A tryptophan on a largely hydrophobic helix marked the site on the target, a DUF2493 domain-containing protein from Nocardiopsaceae. The binder was an antibody Fv.

Target sequence: MRIIVTGGRHYTDREVVAWELLAIAVQFGPGEHITLVHGDASGADRLAASVAARAGWTTEAHPARWKTEGRAAGPFRNQRMADAGADLCIAFPGGQGTADMVRRAKTAGIPVRLVA

Starting design: VH: QVQLVQSGAEVKKPGASVKVSCKASGYTPTFYSMNWVRQAPRQGLEWMGMILFRKDFTRYAQKFKDRVTMTRDTSTSTVYMELSSLRSEDTAVYYCARVDLDFSLNIDLKYWGQGTLVTVSS VL: DIVMTQTPLSLSVTPGQPASISCRSSESLVDSNGNNYLYWYLHKPGQPPQLLIYLASNRASGVPDRFSGSGSGTDFTLKISRVEAEDVGVYYCMQNFDSSMTFGGGTKVEIK

The predicted pose of the binder on its target:
Amino acid sequence: MRIIVTGGRHYTDREVVAWELLAIAVQFGPGEHITLVHGDASGADRLAASVAARAGWTTEAHPARWKTEGRAAGPFRNQRMADAGADLCIAFPGGQGTADMVRRAKTAGIPVRLVA
Amino acid sequence: QVQLVQSGAEVKKPGASVKVSCKASGYTPTFYSMNWVRQAPRQGLEWMGMILFRKDFTRYAQKFKDRVTMTRDTSTSTVYMELSSLRSEDTAVYYCARVDLDFSLNIDLKYWGQGTLVTVSS
Amino acid sequence: DIVMTQTPLSLSVTPGQPASISCRSSESLVDSNGNNYLYWYLHKPGQPPQLLIYLASNRASGVPDRFSGSGSGTDFTLKISRVEAEDVGVYYCMQNFDSSMTFGGGTKVEIK
């Protein structure tokens, strides 16, 4: 099972991140192997990666290639994440980068769960 | 100390519905699931489904999915299980059981209500 | 659904003697980290079920050390080293590997 996480670079609510990831584990079944797919940005991405690592999930980072892709690095990274596929995309509150990831996940047919 | 208190026994006719409540008191963790397990006379334990209390997420056993609905009222810390289209074989004791969730993913039915006898007879 | 098969269906045990209950699942219950999502419950007449063993081999709080669980994958065992009168009831294994809990058919333990 592959879960994409996106959210704001200043998102700090680790307890909400933990609850939402735990709900996913319960939904898919405790025995299911889960890979957390994230963009390695500060905030939601790194909080989720930290929680997932502590939970024994596999993490898969997709850092943006700022040096080679410039201002398009974020959207290109988000497209690579969507192209790799996932069973769910969970979006924590965020800005334009989060909205871009959500849009690309929806276009790829990946179910999206929005966290308020 | 955790207490789960269920509504009282009910007698129903075939084709009716029953709604059993389960109220939690004492310490309530931030995240838990409430599960429903029944036992018919001279039968084993049978899981019916679960609801996540903090989130309106439910999962039902395949046998019951077309007849069971679980809901919660967060203001009263109460979970409800409604079983419709009752048959005589639905005569059973219905238990609620709470799992306190954490990332150990130890989904154990640790806290149980006292049980609610539902009798379905013509 | 994962099918759980218990044997025997009943045991009649002299007090102080050991008892052993087998549980087999139709699918593996072990995850990639080695955790086995297998649980044992005791259901005494007139009481709600009581958790005995979680994650195949861990005793729940307050459960005497005469109870032990073992096994992995599809084959699991509950052992009672010395059966006491208070141990009478029906024992159930349960799996929660796939978010659809299923119980075994139960093993009735009696004192003879």

Every structure and every effect on binding described here came from computation, not experiment. Numbering runs sequentially along each chain. Binder residues carry VH or VL, and all others belong to the target.

In the starting model, the VH loops covered the helix from Ala18 to Gln27, with VH Phe103 also reaching Val51 and Ala55. VL met the following loop at Gly29, Pro30 and Gly31. Each round was compared with the reference, the best design up to that point.

## Round 1: VH L101V + VL S99W

VH Leu101, in CDR-H3, rested on Leu22 and Val26, while VL Ser99, in CDR-L3, hydrogen-bonded to the Gly29 backbone. With both substitutions included, the binder was predicted to fall far short of the reference, and they were dropped.

The variant could not be placed reliably on the target. Valine may have been too short to reach the helix, or tryptophan too bulky beside the loop, but the two effects were not separated.

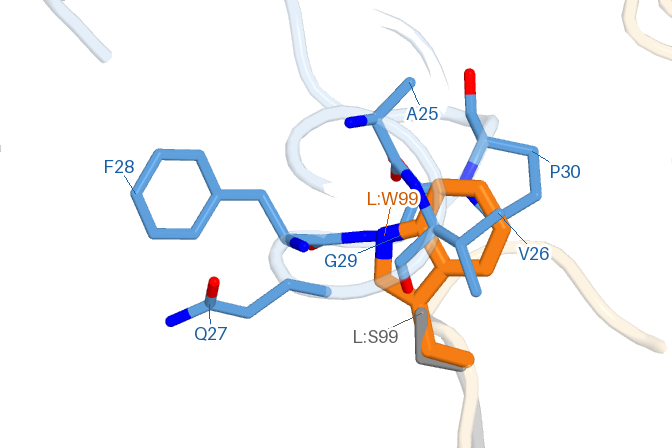
VL S99W laid onto the reference pose beside target Ala25 to Pro30, with the old side chain gray, the new one orange and target residues blue. Dashes in these pictures mark polar contacts in a single prediction; the description keeps to bonds found in a majority of the models.

## Round 2: VL N33Q

VL Asn33, in CDR-L1, only grazed Gly56. Grafting glutamine onto the reference left its predicted grip unchanged, so asparagine stayed. The longer amide made no lasting contact, suggesting that this peripheral position contributed little.

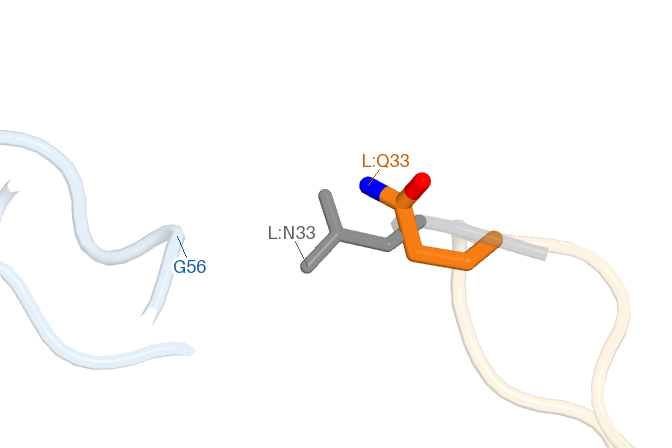
VL N33Q shown with target Gly56.

## Round 3: VL D98I

VL Asp98, in CDR-L3, lay just within reach of Gly29. The binder with isoleucine was a comparable hit in the prediction and was not carried forward.

VL Ile98 remained equally marginal, although neighbouring VL Ser99 gained a hydrogen bond to the Gln27 backbone. Trading a charge for a hydrophobic group probably mattered little with so little target surface to cover.

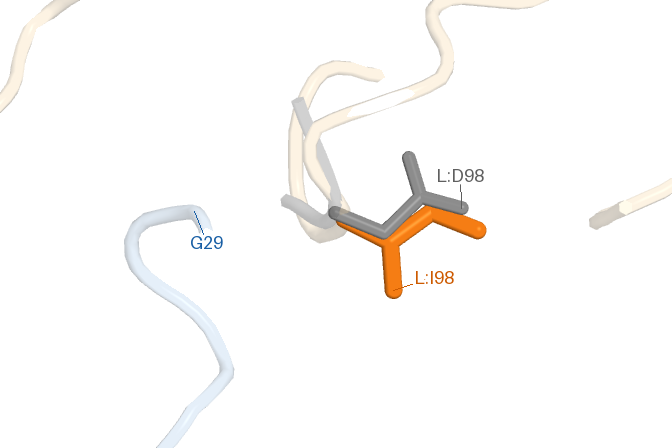
VL D98I shown with target Gly29.

## Round 4: VH L101E

This substitution replaced the leucine lying against Leu22 and Val26 with glutamate. The computed verdict for binding was severe impairment, and leucine was retained.

No dependable pose emerged. A likely explanation was that the two aliphatic target side chains offered a carboxylate nothing to compensate for the water it would shed on burial.

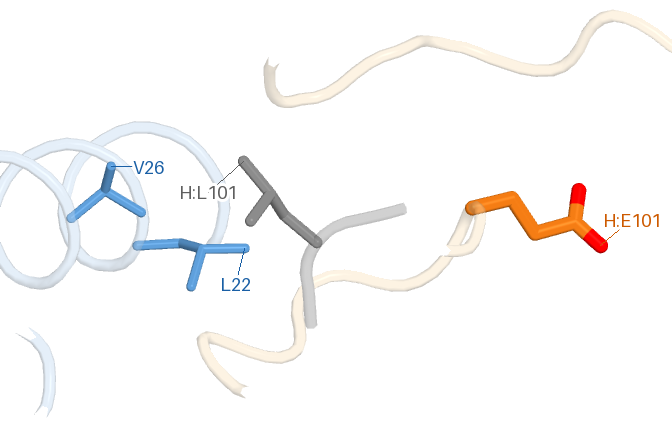
VH L101E laid onto the reference pose beside target Leu22 and Val26.

## Round 5: VH L101W + VL F97S

VH Leu101 touched Leu22 and Val26. VL Phe97, in CDR-L3, leaned on Gly31 and shared a backbone hydrogen bond with it. As long as this pair was included, the binder was expected to underperform the reference, which stood.

VH Trp101 touched only Val26, and VL Ser97 kept the hydrogen bond without the packing. Nearby, VH Phe103 exchanged Leu21 and Ala55 for target Arg54, VH Leu105 moved from Pro30 to Ala55, and VH Met50 reached Val26. The large indole may have displaced CDR-H3, though neither substitution was tested alone.

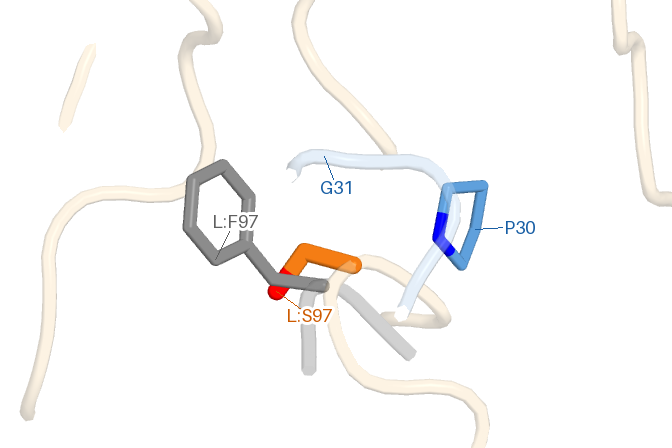
VL F97S shown with target Pro30 and Gly31.

## Round 6: VH L52F

VH Leu52, in CDR-H2, sat against Ala23. Placing phenylalanine there left the modelled grip much the same, and the reference kept leucine.

The ring spanned Trp19, Ala23 and Val26, and VH Ile107 reached Pro30. However, VH Phe31 traded Ala23 for Glu15, and VH Leu101 traded Val26 for Trp19. The larger side chain seemed mostly to take over surface that its neighbours had already covered.

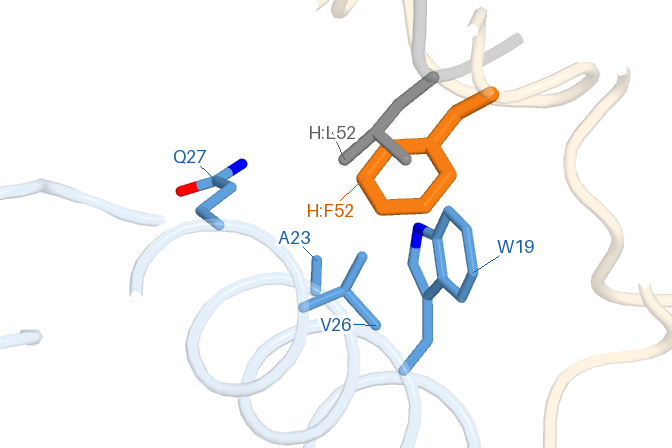
VH L52F shown with target Trp19, Ala23, Val26 and Gln27.

## Round 7: VH L105D

VH Leu105, in CDR-H3, bridged Ala25 on the helix and Pro30 in the loop. The binder with aspartate was predicted to be a weaker hit and was set aside.

Its placement was too uncertain to assign contacts. Aspartate branches much like leucine, but its charge and shorter reach probably suited these nonpolar partners poorly.

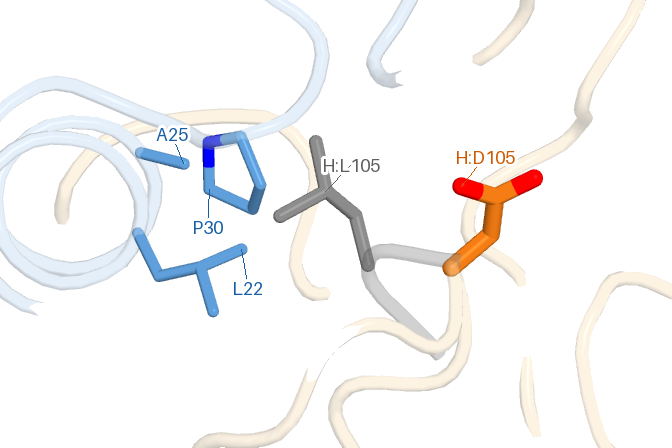
VH L105D shown with target Leu22, Ala25 and Pro30.

## Round 8: VH R54L

VH Arg54, in CDR-H2, lay against Trp19. When leucine was introduced, the predicted verdict was no change, and arginine remained. VH Leu54 also met Trp19, suggesting that an aliphatic surface served about as well as a positively charged side chain against this indole.

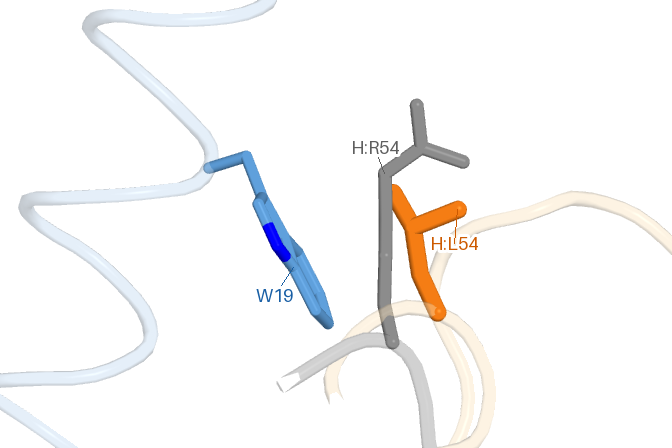
VH R54L shown with target Trp19.

## Round 9: VL D98Q

Glutamine replaced the aspartate that skimmed Gly29. With it included, the binder was expected to track the reference closely, and it was not adopted. VL Gln98 made the same faint contact. Acidic, hydrophobic and neutral polar side chains had now fared alike here, consistent with a minor role in binding.

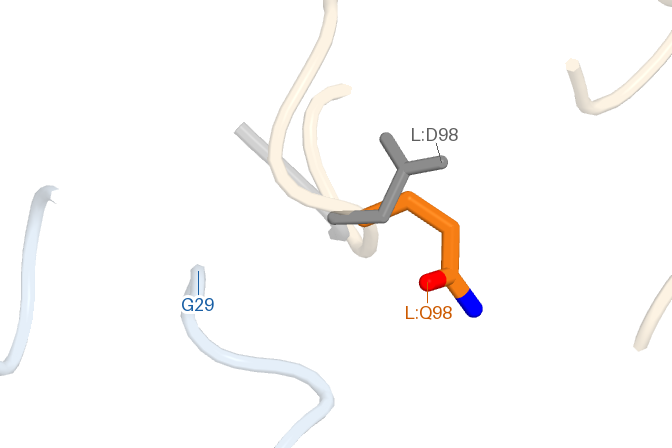
VL D98Q shown with target Gly29.

## Round 10: VL F97T + VL S99T

VL Phe97 held Gly31 through packing and a backbone hydrogen bond, and VL Ser99 bonded to the Gly29 backbone. Grafting both threonines onto the reference made little difference to its predicted grip, and neither was kept.

VL Thr97 merely brushed Pro30, and VL Thr99 had no stable contact. The lost interactions did not explain the level result, unless they had been worth little.

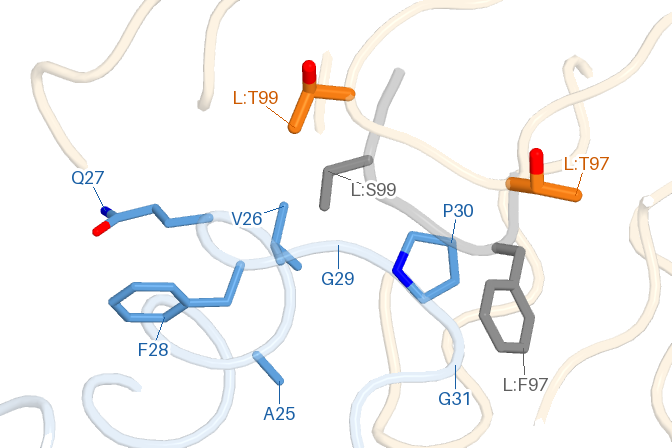
VL F97T + VL S99T shown with target Ala25 to Gly31.

## Round 11: VL N96S

VL Asn96, in CDR-L3, made only glancing contact with Pro30. The binder with serine was computed to be a stronger hit and became the reference.

VL Ser96 touched Pro30 just as lightly, and VH Phe31 lost Ala23, so the contacts did not account for the gain. A smaller side chain may have let CDR-L3 settle more comfortably.

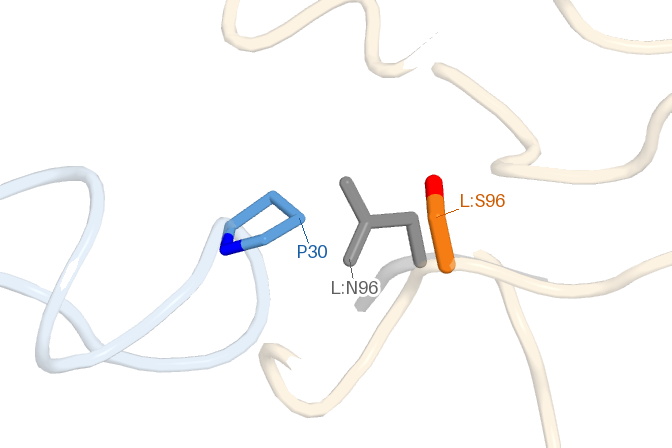
VL N96S shown with target Pro30.

## Round 12: VH I107F + VL S99G

In the new reference, VH Ile107 in CDR-H3 had no persistent target contact, and VL Ser99 hydrogen-bonded to the Gln27 backbone. With both substitutions introduced, the predicted verdict was improvement, and the pair was carried forward.

VH Phe107 covered Val26 and Pro30, while VL Gly99 lost the hydrogen bond and lightly touched Val26, Phe28 and Gly29. Trp19 passed from VH Arg54 and VH Lys55 to VH Thr30, and VH Phe31 regained Ala23. The ring plausibly filled space between helix and loop, and glycine may have eased the approach, but neither could be credited alone.

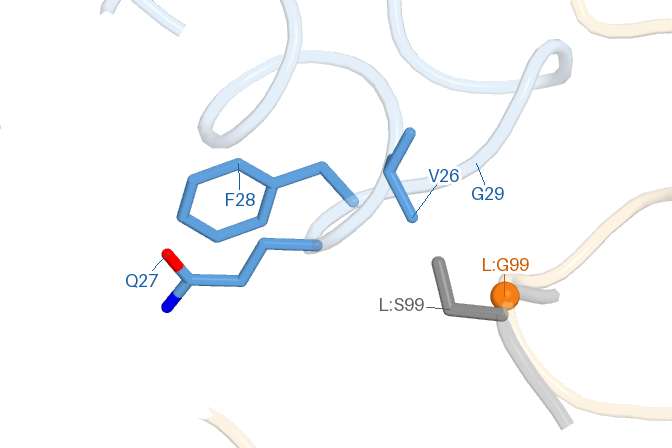
VL S99G shown with target Val26, Gln27, Phe28 and Gly29.

## Round 13: VH P29S

VH Pro29, in CDR-H1, did not consistently reach the target. With serine in its place, the binder was expected to stay level with the reference, which kept proline.

VH Ser29 also lacked a steady partner. Trp19 shifted from VH Thr30 back to VH Arg54, and VH Phe31 lost Leu22 and Ala23. Removing proline may have relaxed the loop into a similarly favorable arrangement.

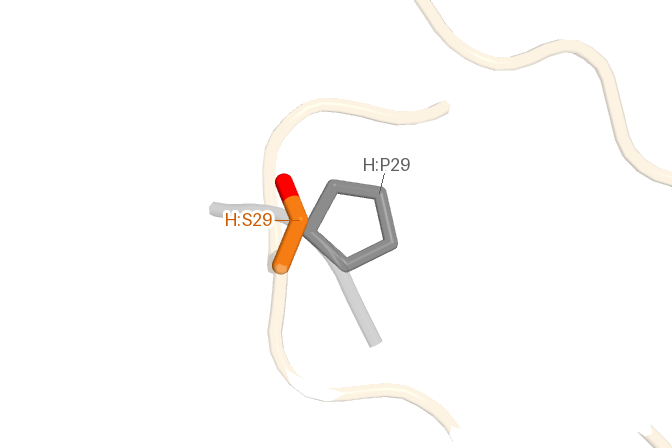
VH P29S, with no target residue near enough to be drawn.

## Round 14: VH F31M + VH L101K

VH Phe31, in CDR-H1, covered Leu22 and Ala23, and VH Leu101 rested on Val26. Grafting this pair onto the reference greatly loosened its predicted grip, and both were discarded.

VH Met31 only grazed Trp19, and VH Lys101 found no stable partner. VH Thr30 lost Trp19, and VH Phe103 lost Leu21 and Trp57, although VH Met50 gained Val26 and VH Leu52 gained Trp19 and Leu22. A charge facing the hydrophobic helix was a likely cause, as with glutamate in round 4, but losing the aromatic ring could also have contributed.

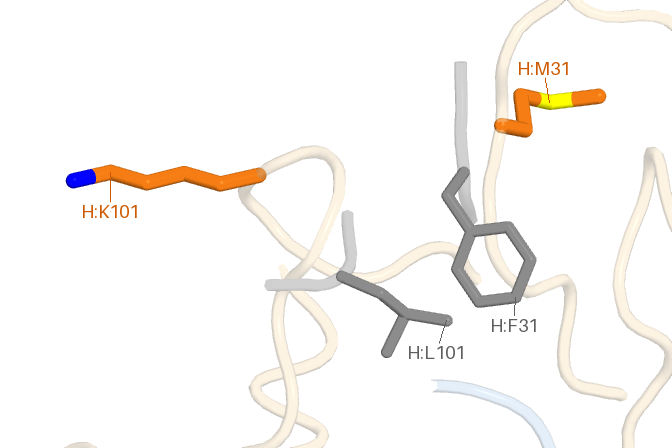
VH F31M + VH L101K, with the old binder laid onto the new pose and no target residue near enough to be drawn.

## Final design

The best design carried VH I107F + VL N96S + VL S99G. It was predicted to bind far better than the start, with moderate confidence in the modelled interface.

Final sequence: VH: QVQLVQSGAEVKKPGASVKVSCKASGYTPTFYSMNWVRQAPRQGLEWMGMILFRKDFTRYAQKFKDRVTMTRDTSTSTVYMELSSLRSEDTAVYYCARVDLDFSLNFDLKYWGQGTLVTVSS VL: DIVMTQTPLSLSVTPGQPASISCRSSESLVDSNGNNYLYWYLHKPGQPPQLLIYLASNRASGVPDRFSGSGSGTDFTLKISRVEAEDVGVYYCMQSFDGSMTFGGGTKVEIK

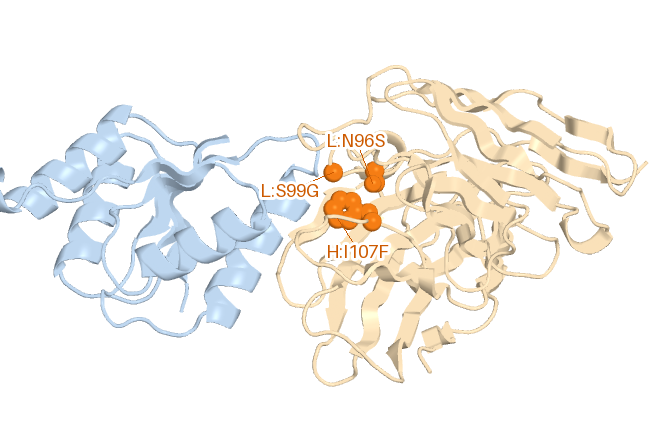
The whole final complex, with the target pale blue, the binder pale orange and side chains that differ from the start as orange spheres.

The predictions favored a hydrophobic CDR-H3 across the helix and adjoining loop: VH Leu101 on Val26, VH Leu105 on Ala25 and Pro30, and VH Phe107 on Val26 and Pro30. VH Phe103 lay among Leu21, Leu22, Val51, Ala55 and Trp57, though it was never varied. Also untested were the salt bridge from VH Lys55 to Glu20 and the hydrogen bond from VH Arg59 to the Gln27 backbone.

Beside the target loop, the models favored small residues, namely serine at VL 96 and, together with VH Phe107, glycine at VL 99. VH 29, 52 and 54 and VL 33 and 98 tolerated the substitutions tried. The clearest thing to avoid was charge at VH 101 or an acid at VH 105. Paired substitutions also argued, less directly, against resizing VH Leu101 or adding a bulky ring at VL 99.